Designing a minibinder against a RelE/ParE family toxin

The target is a type II toxin-antitoxin system RelE/ParE family toxin from a Planctomycetaceae bacterium.

Target sequence: MNVEFHHEATAEVRAAVAFYEAEQVGVGRDLWDEIQATLQRTELNPDGPERVRPKLHRASVRRFPYSVIYGIRGDALWVVAVAHHSRREGYWQSRV

Starting binder sequence: SNEFLELYEAGKLSREEIERKIDKTKREIKTVKISIAGDEKSLKEAKEAEDGDEKKIKKLEDYLKEYKVDLKELKKKLKELKAVLA

Predicted structure:
């Protein structure tokens, strides 16, 4: 299954990784690795994570205060957002 | 039992690999502590809000529970890794 990102989700990942790497060398890479692990688990079981809309789910990123908001678009896992826990619930709704 | 010690004695982990695991585990502990502090702040704010979001409160409580379990396991891992090099 291919993984595709909404462009604003890509921007969220880039900003989060840059922020953590600036806090401490290696932590941005740790965040990236945990995001990839989350996507891999989700690809194996795309209906398992909590449903937040009829066609969207939320999967938590281990150890970091982020969740991946995703759905299925065609044969792809479509990542709508990489959402910090402090953001207002559903702020990503305009992306779908 | 210390599975890292067993692997080290079997020649399946080097001292350098153990040292890298120690450094990574220390970073993970720091990250989880920061995540706990941040989500505790968010939880307090959500509970104090006029239109309290019960779903968000529940989710934050679940995250905090998971972090605390993970923190305990990471501290145990760090202790075991350090014991290999003692």
């Amino acid at each position: 299954m291919n993984v595709e990102f909404h462009h604003e989700a890509t921007a969220e990942v880039r900003a989060a990784v840059a922020f953590y790497e600036a806090e401490q060398v290696g932590v941005g890479r740790d965040l990236w690795d945990e995001i990839q692990a989350t996507l891999q688990r989700t690809e194996l079981n795309p209906d398992g994570p909590e449903r937040v809309r009829p066609k969207l789910h939320r999967a938590s990123v281990r150890r970091f205060p982020y969740s991946v908001i995703y759905g299925i678009r065609g044969d792809a896992l479509w990542v709508v957002a990489v959402a910090h826990h402090s953001r207002r619930e559903g702020y990503w709704q305009s992306r779908v | 039992s210390n599975e890292f010690l067993e692997l080290y004695e079997a020649g399946k982990l080097s001292r350098e690999e153990i040292e890298r695991k120690i450094d990574k585990t220390k970073r993970e502990i720091k990250t989880v502590k920061i995540s706990i502090a941040g989500d505790e702040k968010s939880l307090k704010e959500a509970k104090e809000a006029e239109d309290g979001d019960e779903k968000k409160i529940k989710k934050l409580e679940d995250y905090l529970k998971e972090y605390k379990v993970d923190l305990k396991e990471l501290k145990k891992k760090l202790k075991e890794l350090k014991a290999v090099l003692a």

All structures and binding effects here are computed, and would need experiments to confirm them.

1. Do serine in place of Thr31, glutamate in place of Tyr67 and serine in place of Asp70 make the modelled binder stickier to the target? Result: No, it is predicted to be far less sticky. The original residues all lie against target Arg63, with Thr31 and Tyr67 also reaching target Phe64 and Asp70 forming salt bridges to target Arg62 and Arg63. The mutant has no reliable bound arrangement, and no single mutation can be blamed.

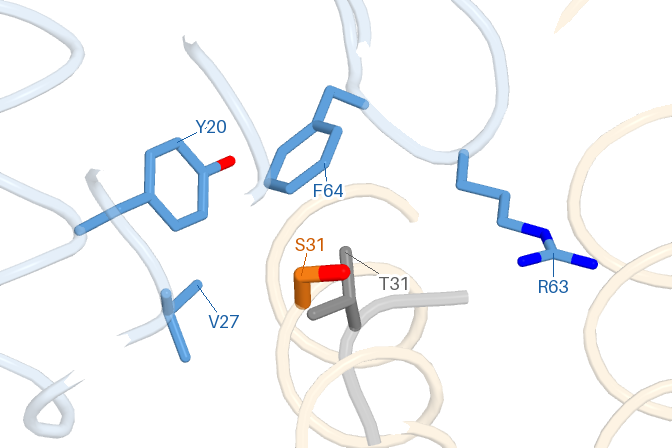
Serine in place of Thr31 near target Arg63 and Phe64, with the old side chain gray, the new one orange and target residues blue. Dashes in these pictures mark polar contacts in a single prediction; a bond that most other predictions lack is treated as absent in the text.

2. Is the mutant with asparagine in place of Lys24, isoleucine in place of Arg27 and isoleucine in place of Tyr63 predicted to bind more poorly than the starting design? Result: Yes, far more poorly. Binder Lys24 and Arg27 originally pair with target Asp30, while binder Tyr63 hydrogen-bonds to target Ser67 and rests on target His85. The mutant cannot be placed with confidence, perhaps because it lacks both the charges and the ring.

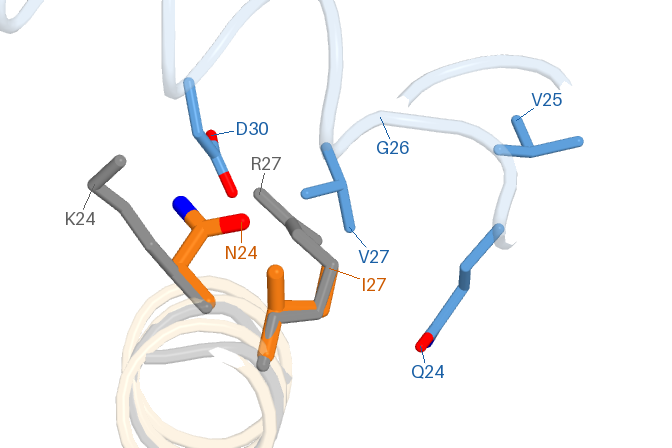
Isoleucine in place of Arg27 and asparagine in place of Lys24, overlaid on the earlier pose near target Val27 and Asp30.

3. Does isoleucine in place of Thr31 impair predicted binding? Result: Yes, binding is impaired in the model. Isoleucine keeps threonine's contacts with target Arg63 and Phe64 and adds target Val27. The contacts do not explain the setback, but they show that extra nonpolar contact need not improve a design.

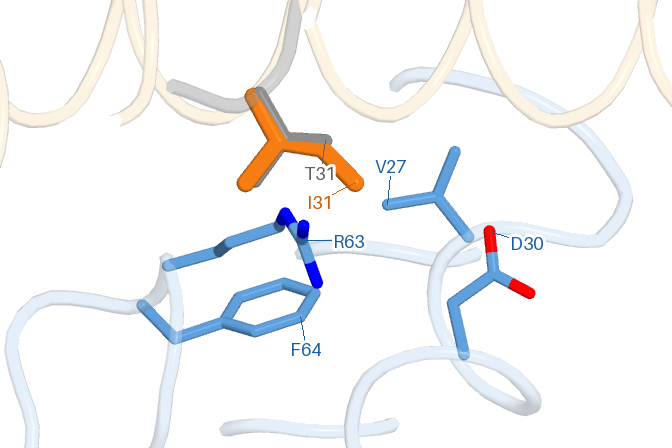
Isoleucine in place of Thr31 near target Val27, Arg63 and Phe64.

4. Does glutamine in place of Lys59 make the modelled binder stickier? Result: Yes, it is predicted to be stickier. On the binder's third helix, Lys59 forms a salt bridge with target Glu50 but sits near the like charge of target Arg58. Neutral glutamine only grazes target Arg58 and Glu89, so relief from repulsion may outweigh the lost bridge. Binder Lys56 also gains hydrogen bonds to the target backbone at His85 and Arg87. Gln59 is carried forward.

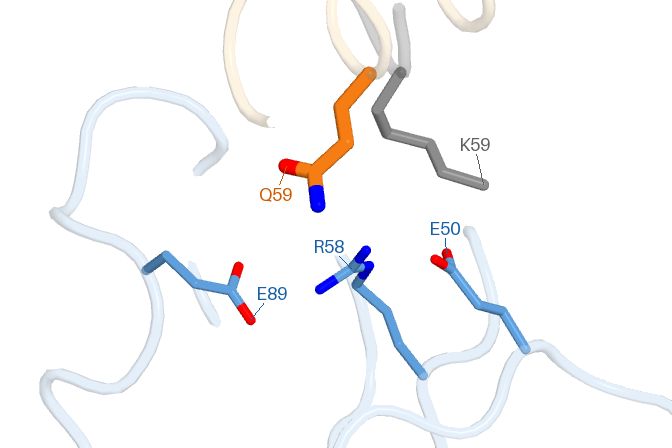
Glutamine in place of Lys59 near target Glu50, Arg58 and Glu89.

5. Is the mutant with aspartate in place of Tyr67 a poorer predicted binder than the best design so far? Result: Yes, it is computed to be far poorer. Tyrosine leans on target Arg63 and hydrogen-bonds to target His85 and the backbone of target Phe64. The short, charged aspartate holds no lasting contact, and binder Ser35 loses its bond to the backbone of target Arg63. This site probably needs a large side chain to fill it.

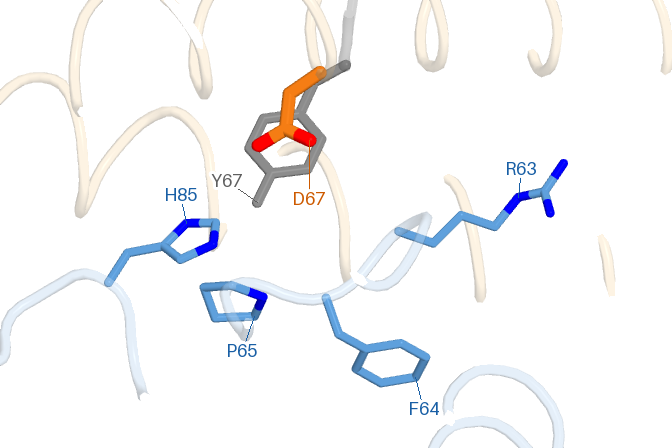
Aspartate in place of Tyr67 near target Arg63, Phe64, Pro65 and His85.

6. Does tyrosine in place of Ser35 impair predicted binding? Result: Yes, modelled binding is severely impaired. Serine, on the binder's second helix, sits close enough to hydrogen-bond to the backbone of target Arg63. The mutant finds no convincing fit, plausibly because a bulky ring cannot occupy so tight a space.

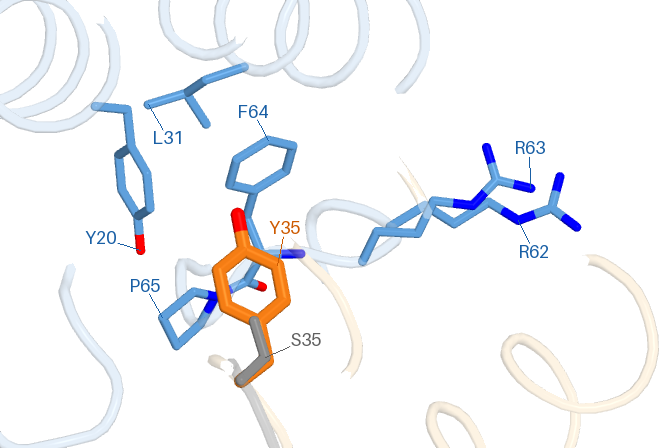
Tyrosine in place of Ser35, overlaid on the earlier pose near target Tyr20, Arg63, Phe64 and Pro65.

7. Does aspartate in place of Ser42 make the modelled binder stickier? Result: No, it is predicted to be about equally sticky. Either side chain only brushes target Ser86, suggesting that the position is too peripheral for the added charge to matter. Ser42 stays.

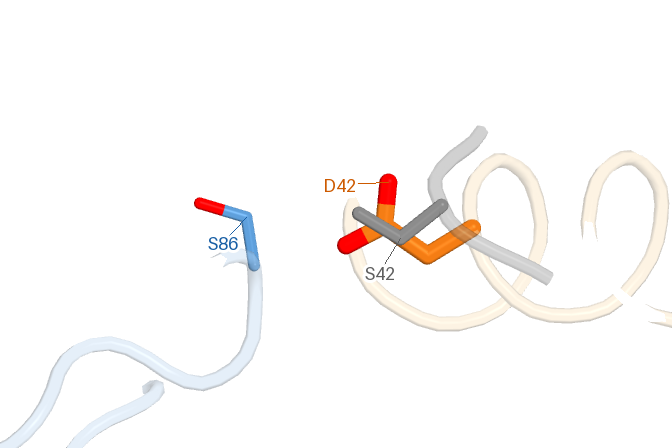
Aspartate in place of Ser42 near target Ser86.

8. Is the mutant with phenylalanine in place of Gln59, leucine in place of Tyr63 and serine in place of Asp70 a poorer predicted binder than the best design so far? Result: Yes, it is expected to be much poorer. Leucine lacks the hydroxyl that tyrosine offers target Ser67, and serine lacks the charge that pairs with target Arg62 and Arg63. Any of the mutations could contribute, and the mutant's placement is too uncertain to tell more.

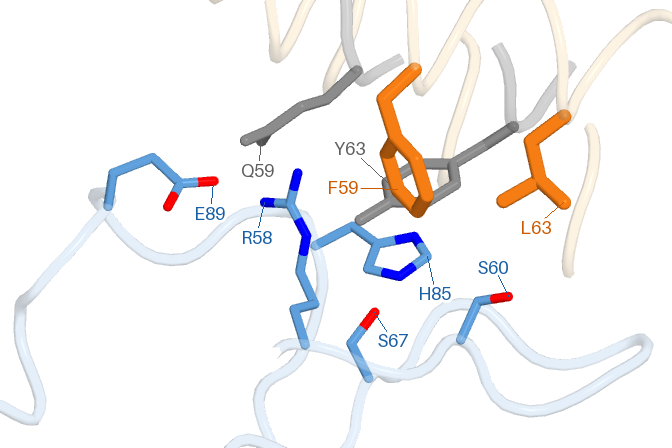
Phenylalanine in place of Gln59 and leucine in place of Tyr63 near target Arg58, Ser67 and His85.

9. Do aspartate in place of Lys55, arginine in place of Asp70 and tryptophan in place of Leu74 impair predicted binding? Result: Yes, computed binding is greatly impaired. Binder Lys55 scarcely reaches target Glu50, whereas Asp70 and Leu74 both lie against target Arg63. No trustworthy complex emerges. A positive charge facing the target's arginines and extra bulk beside it are plausible causes, though neither is tested alone.

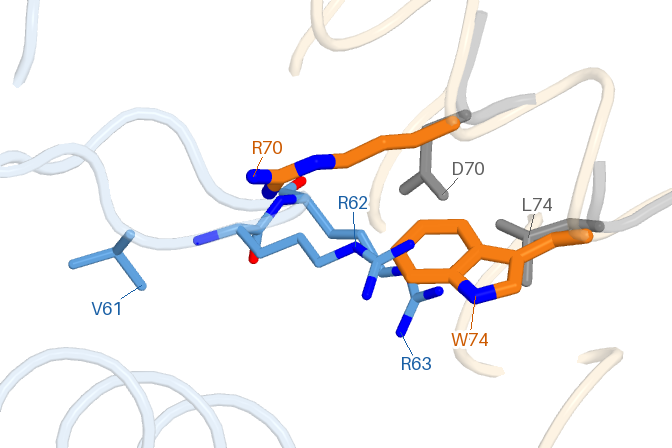
Arginine in place of Asp70 and tryptophan in place of Leu74, overlaid on the earlier pose near target Arg62 and Arg63.

10. Does methionine in place of Arg27 make the modelled binder stickier? Result: No, it is predicted to be much less sticky. Arginine touches target Gln24 and forms a salt bridge with target Asp30. Methionine touches target Gln24 and Val27 but makes no polar contact, and binder Asp70 loses its bridge to target Arg63. The site may need a side chain that can bond to its polar neighbours.

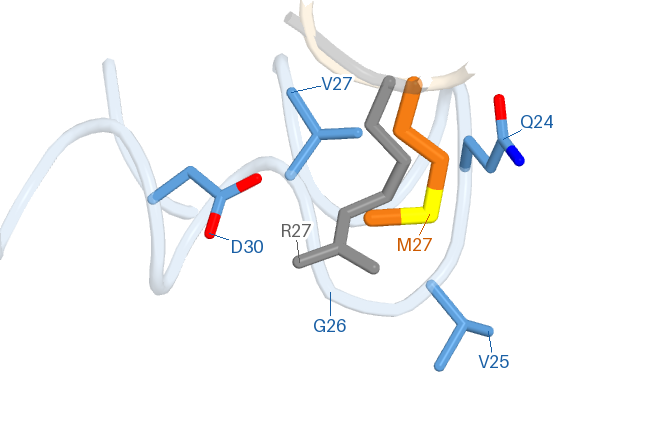
Methionine in place of Arg27 near target Gln24, Val27 and Asp30.

11. Is the mutant with isoleucine in place of Thr31, tryptophan in place of Val32 and tyrosine in place of Gln59 a poorer predicted binder than the best design so far? Result: Yes, far poorer in the model. Binder Thr31 and Val32 nestle against target Arg63, while Gln59 makes only glancing contact. The mutant has no dependable pose, possibly through crowding around that arginine. Ile31 is unfavorable alone in mutant 3, but the others' shares are unknown.

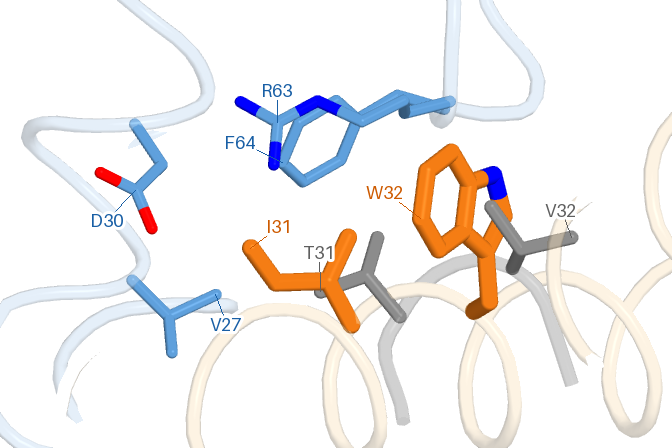
Isoleucine in place of Thr31 and tryptophan in place of Val32 near target Val27, Arg63 and Phe64.

12. Do glutamine in place of Lys30, phenylalanine in place of Tyr67 and glutamine in place of Glu73 impair predicted binding? Result: No, they improve modelled binding. Phenylalanine gives up tyrosine's hydrogen bonds but settles its ring against target Arg63, Phe64 and His85. Binder Gln30 loses lysine's hydrogen bond to target Gln24, and Gln73 loses a faint contact with target Arg62. Binder Arg27 also leaves target Gln24, and Asp70 loses its bridge to target Arg62. The gain cannot be assigned to one mutation, though comparison with mutant 5 suggests that the ring matters more than the hydroxyl. All three are carried forward.

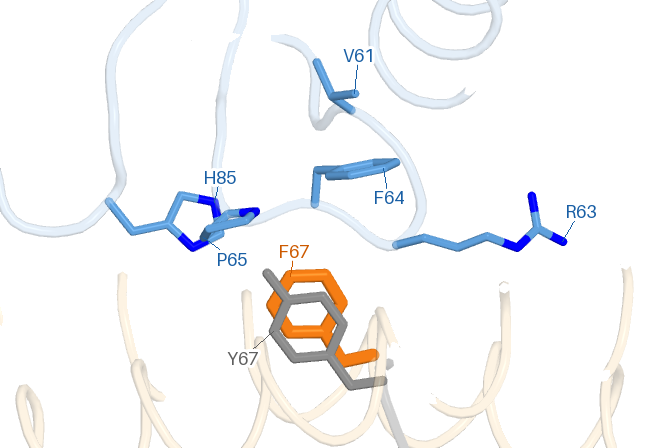
Phenylalanine in place of Tyr67 near target Arg63, Phe64 and His85.

13. Does aspartate in place of Leu74 make the modelled binder stickier? Result: Yes, it is predicted to be stickier. Leucine merely rests against target Arg63, whereas aspartate forms a salt bridge with it. Binder Asp70, a helical turn away, shifts its own bridge from target Arg63 to Arg62 and hydrogen-bonds to the Arg63 backbone, while binder Phe67 gains contact with target Pro65. Giving each arginine an acidic partner probably explains the improvement. Asp74 is kept.

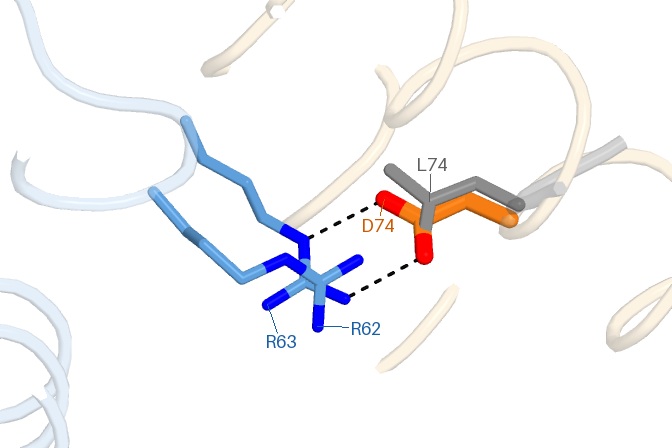
Aspartate in place of Leu74 near target Arg62 and Arg63.

14. Is the mutant with glutamate in place of Lys56 a poorer predicted binder than the best design so far? Result: No, it is computed to be roughly equivalent. Glutamate loses lysine's hydrogen bonds to the target backbone at His85 and Arg87, while binder Gln59 gains a bond to target Arg58. Either the lysine's bonds contribute little or the new contact compensates. Lys56 stays.

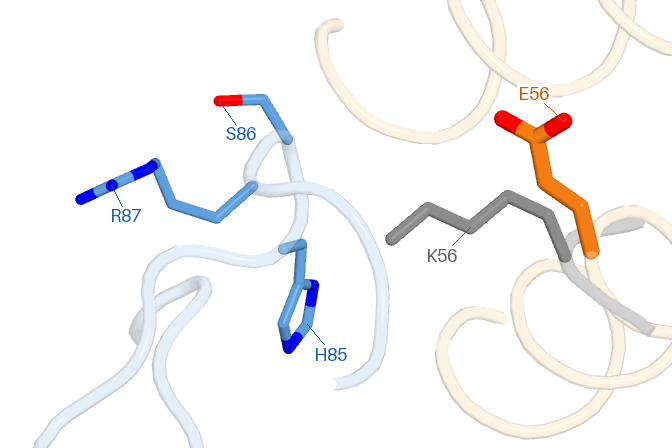
Glutamate in place of Lys56 near target His85, Ser86 and Arg87.

15. Do serine in place of Thr31, glycine in place of Ser42 and lysine in place of Asp70 impair predicted binding? Result: Yes, modelled binding is badly impaired. Ser31 still touches target Phe64 and now hydrogen-bonds to target Arg63, and Gly42 still skims target Ser86. Lys70, however, loses aspartate's bridge to target Arg62 and hardly reaches Arg63. Binder Lys24 and Glu28 also lose their bridges, to target Asp30 and Arg63 respectively, and new contacts with target Tyr20 and Glu23 do not rescue the design. Charge reversal is a likely contributor, but it is not isolated.

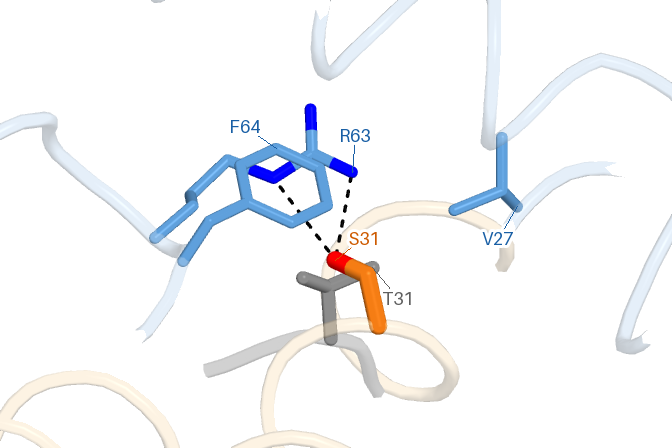
Serine in place of Thr31 near target Val27, Arg63 and Phe64.

16. Does glutamine in place of Arg27 make the modelled binder stickier? Result: No, it is predicted to be about as sticky. Glutamine trades arginine's contact with target Val27 and bridge to target Asp30 for a hydrogen bond to target Gln24. Set beside methionine in mutant 10, this suggests that a polar contact matters more than the charge itself, although the two mutants have different parent designs. Arg27 stays.

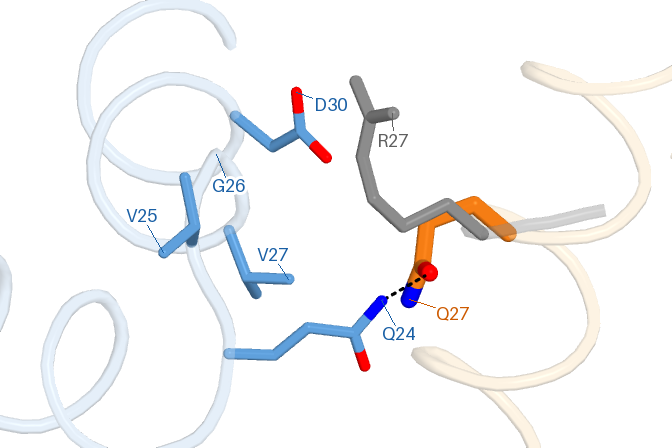
Glutamine in place of Arg27 near target Gln24, Val27 and Asp30.

The best design overall is mutant 13, which carries Gln30, Gln59, Phe67, Gln73 and Asp74. It is predicted to bind far better than the start, with a confidently modelled interface.

Final binder sequence: SNEFLELYEAGKLSREEIERKIDKTKREIQTVKISIAGDEKSLKEAKEAEDGDEKKIKQLEDYLKEFKVDLKQDKKKLKELKAVLA

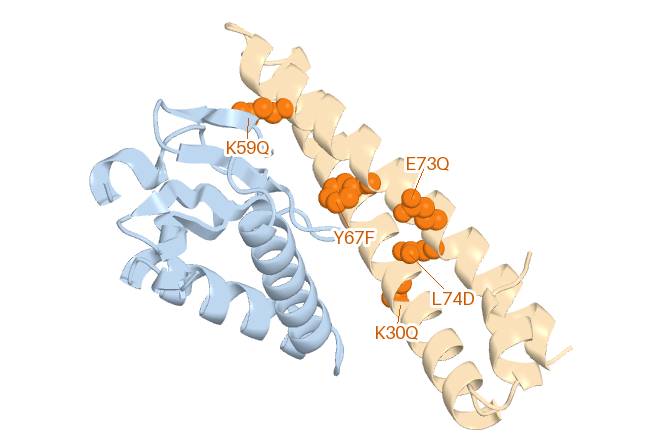
The final complex, with the target pale blue, the binder pale orange and side chains that differ from the start as orange spheres.

The predictions favor a binder that surrounds the target's stretch from Arg62 to Pro65. Acidic binder residues meet the arginines, with Asp70 pairing with target Arg62, and Glu28 and Asp74 with target Arg63. Compact Thr31, Val32 and Ser35 fit closely around that same Arg63, and an aromatic ring at binder position 67 lies against target Arg63, Phe64, Pro65 and His85.

Around this centre, binder Lys24 and Arg27 pair with target Asp30, though glutamine also serves at binder position 27. Binder Asp39 and Tyr63 meet target His85, and in the final model binder Glu66 and Gln73 hydrogen-bond to target Ser60 and Arg62 respectively, although none of these four is tested alone. Neutral glutamine is favored over lysine at binder position 59, near target Arg58, while binder positions 42 and 56 tolerate acidic replacements.

On the binder, the predictions argue against a bulky ring at position 35, isoleucine at 31, methionine at 27 and a short acid at 67. They also disfavor giving up the negative charge at 70, though that evidence comes only from combined mutations.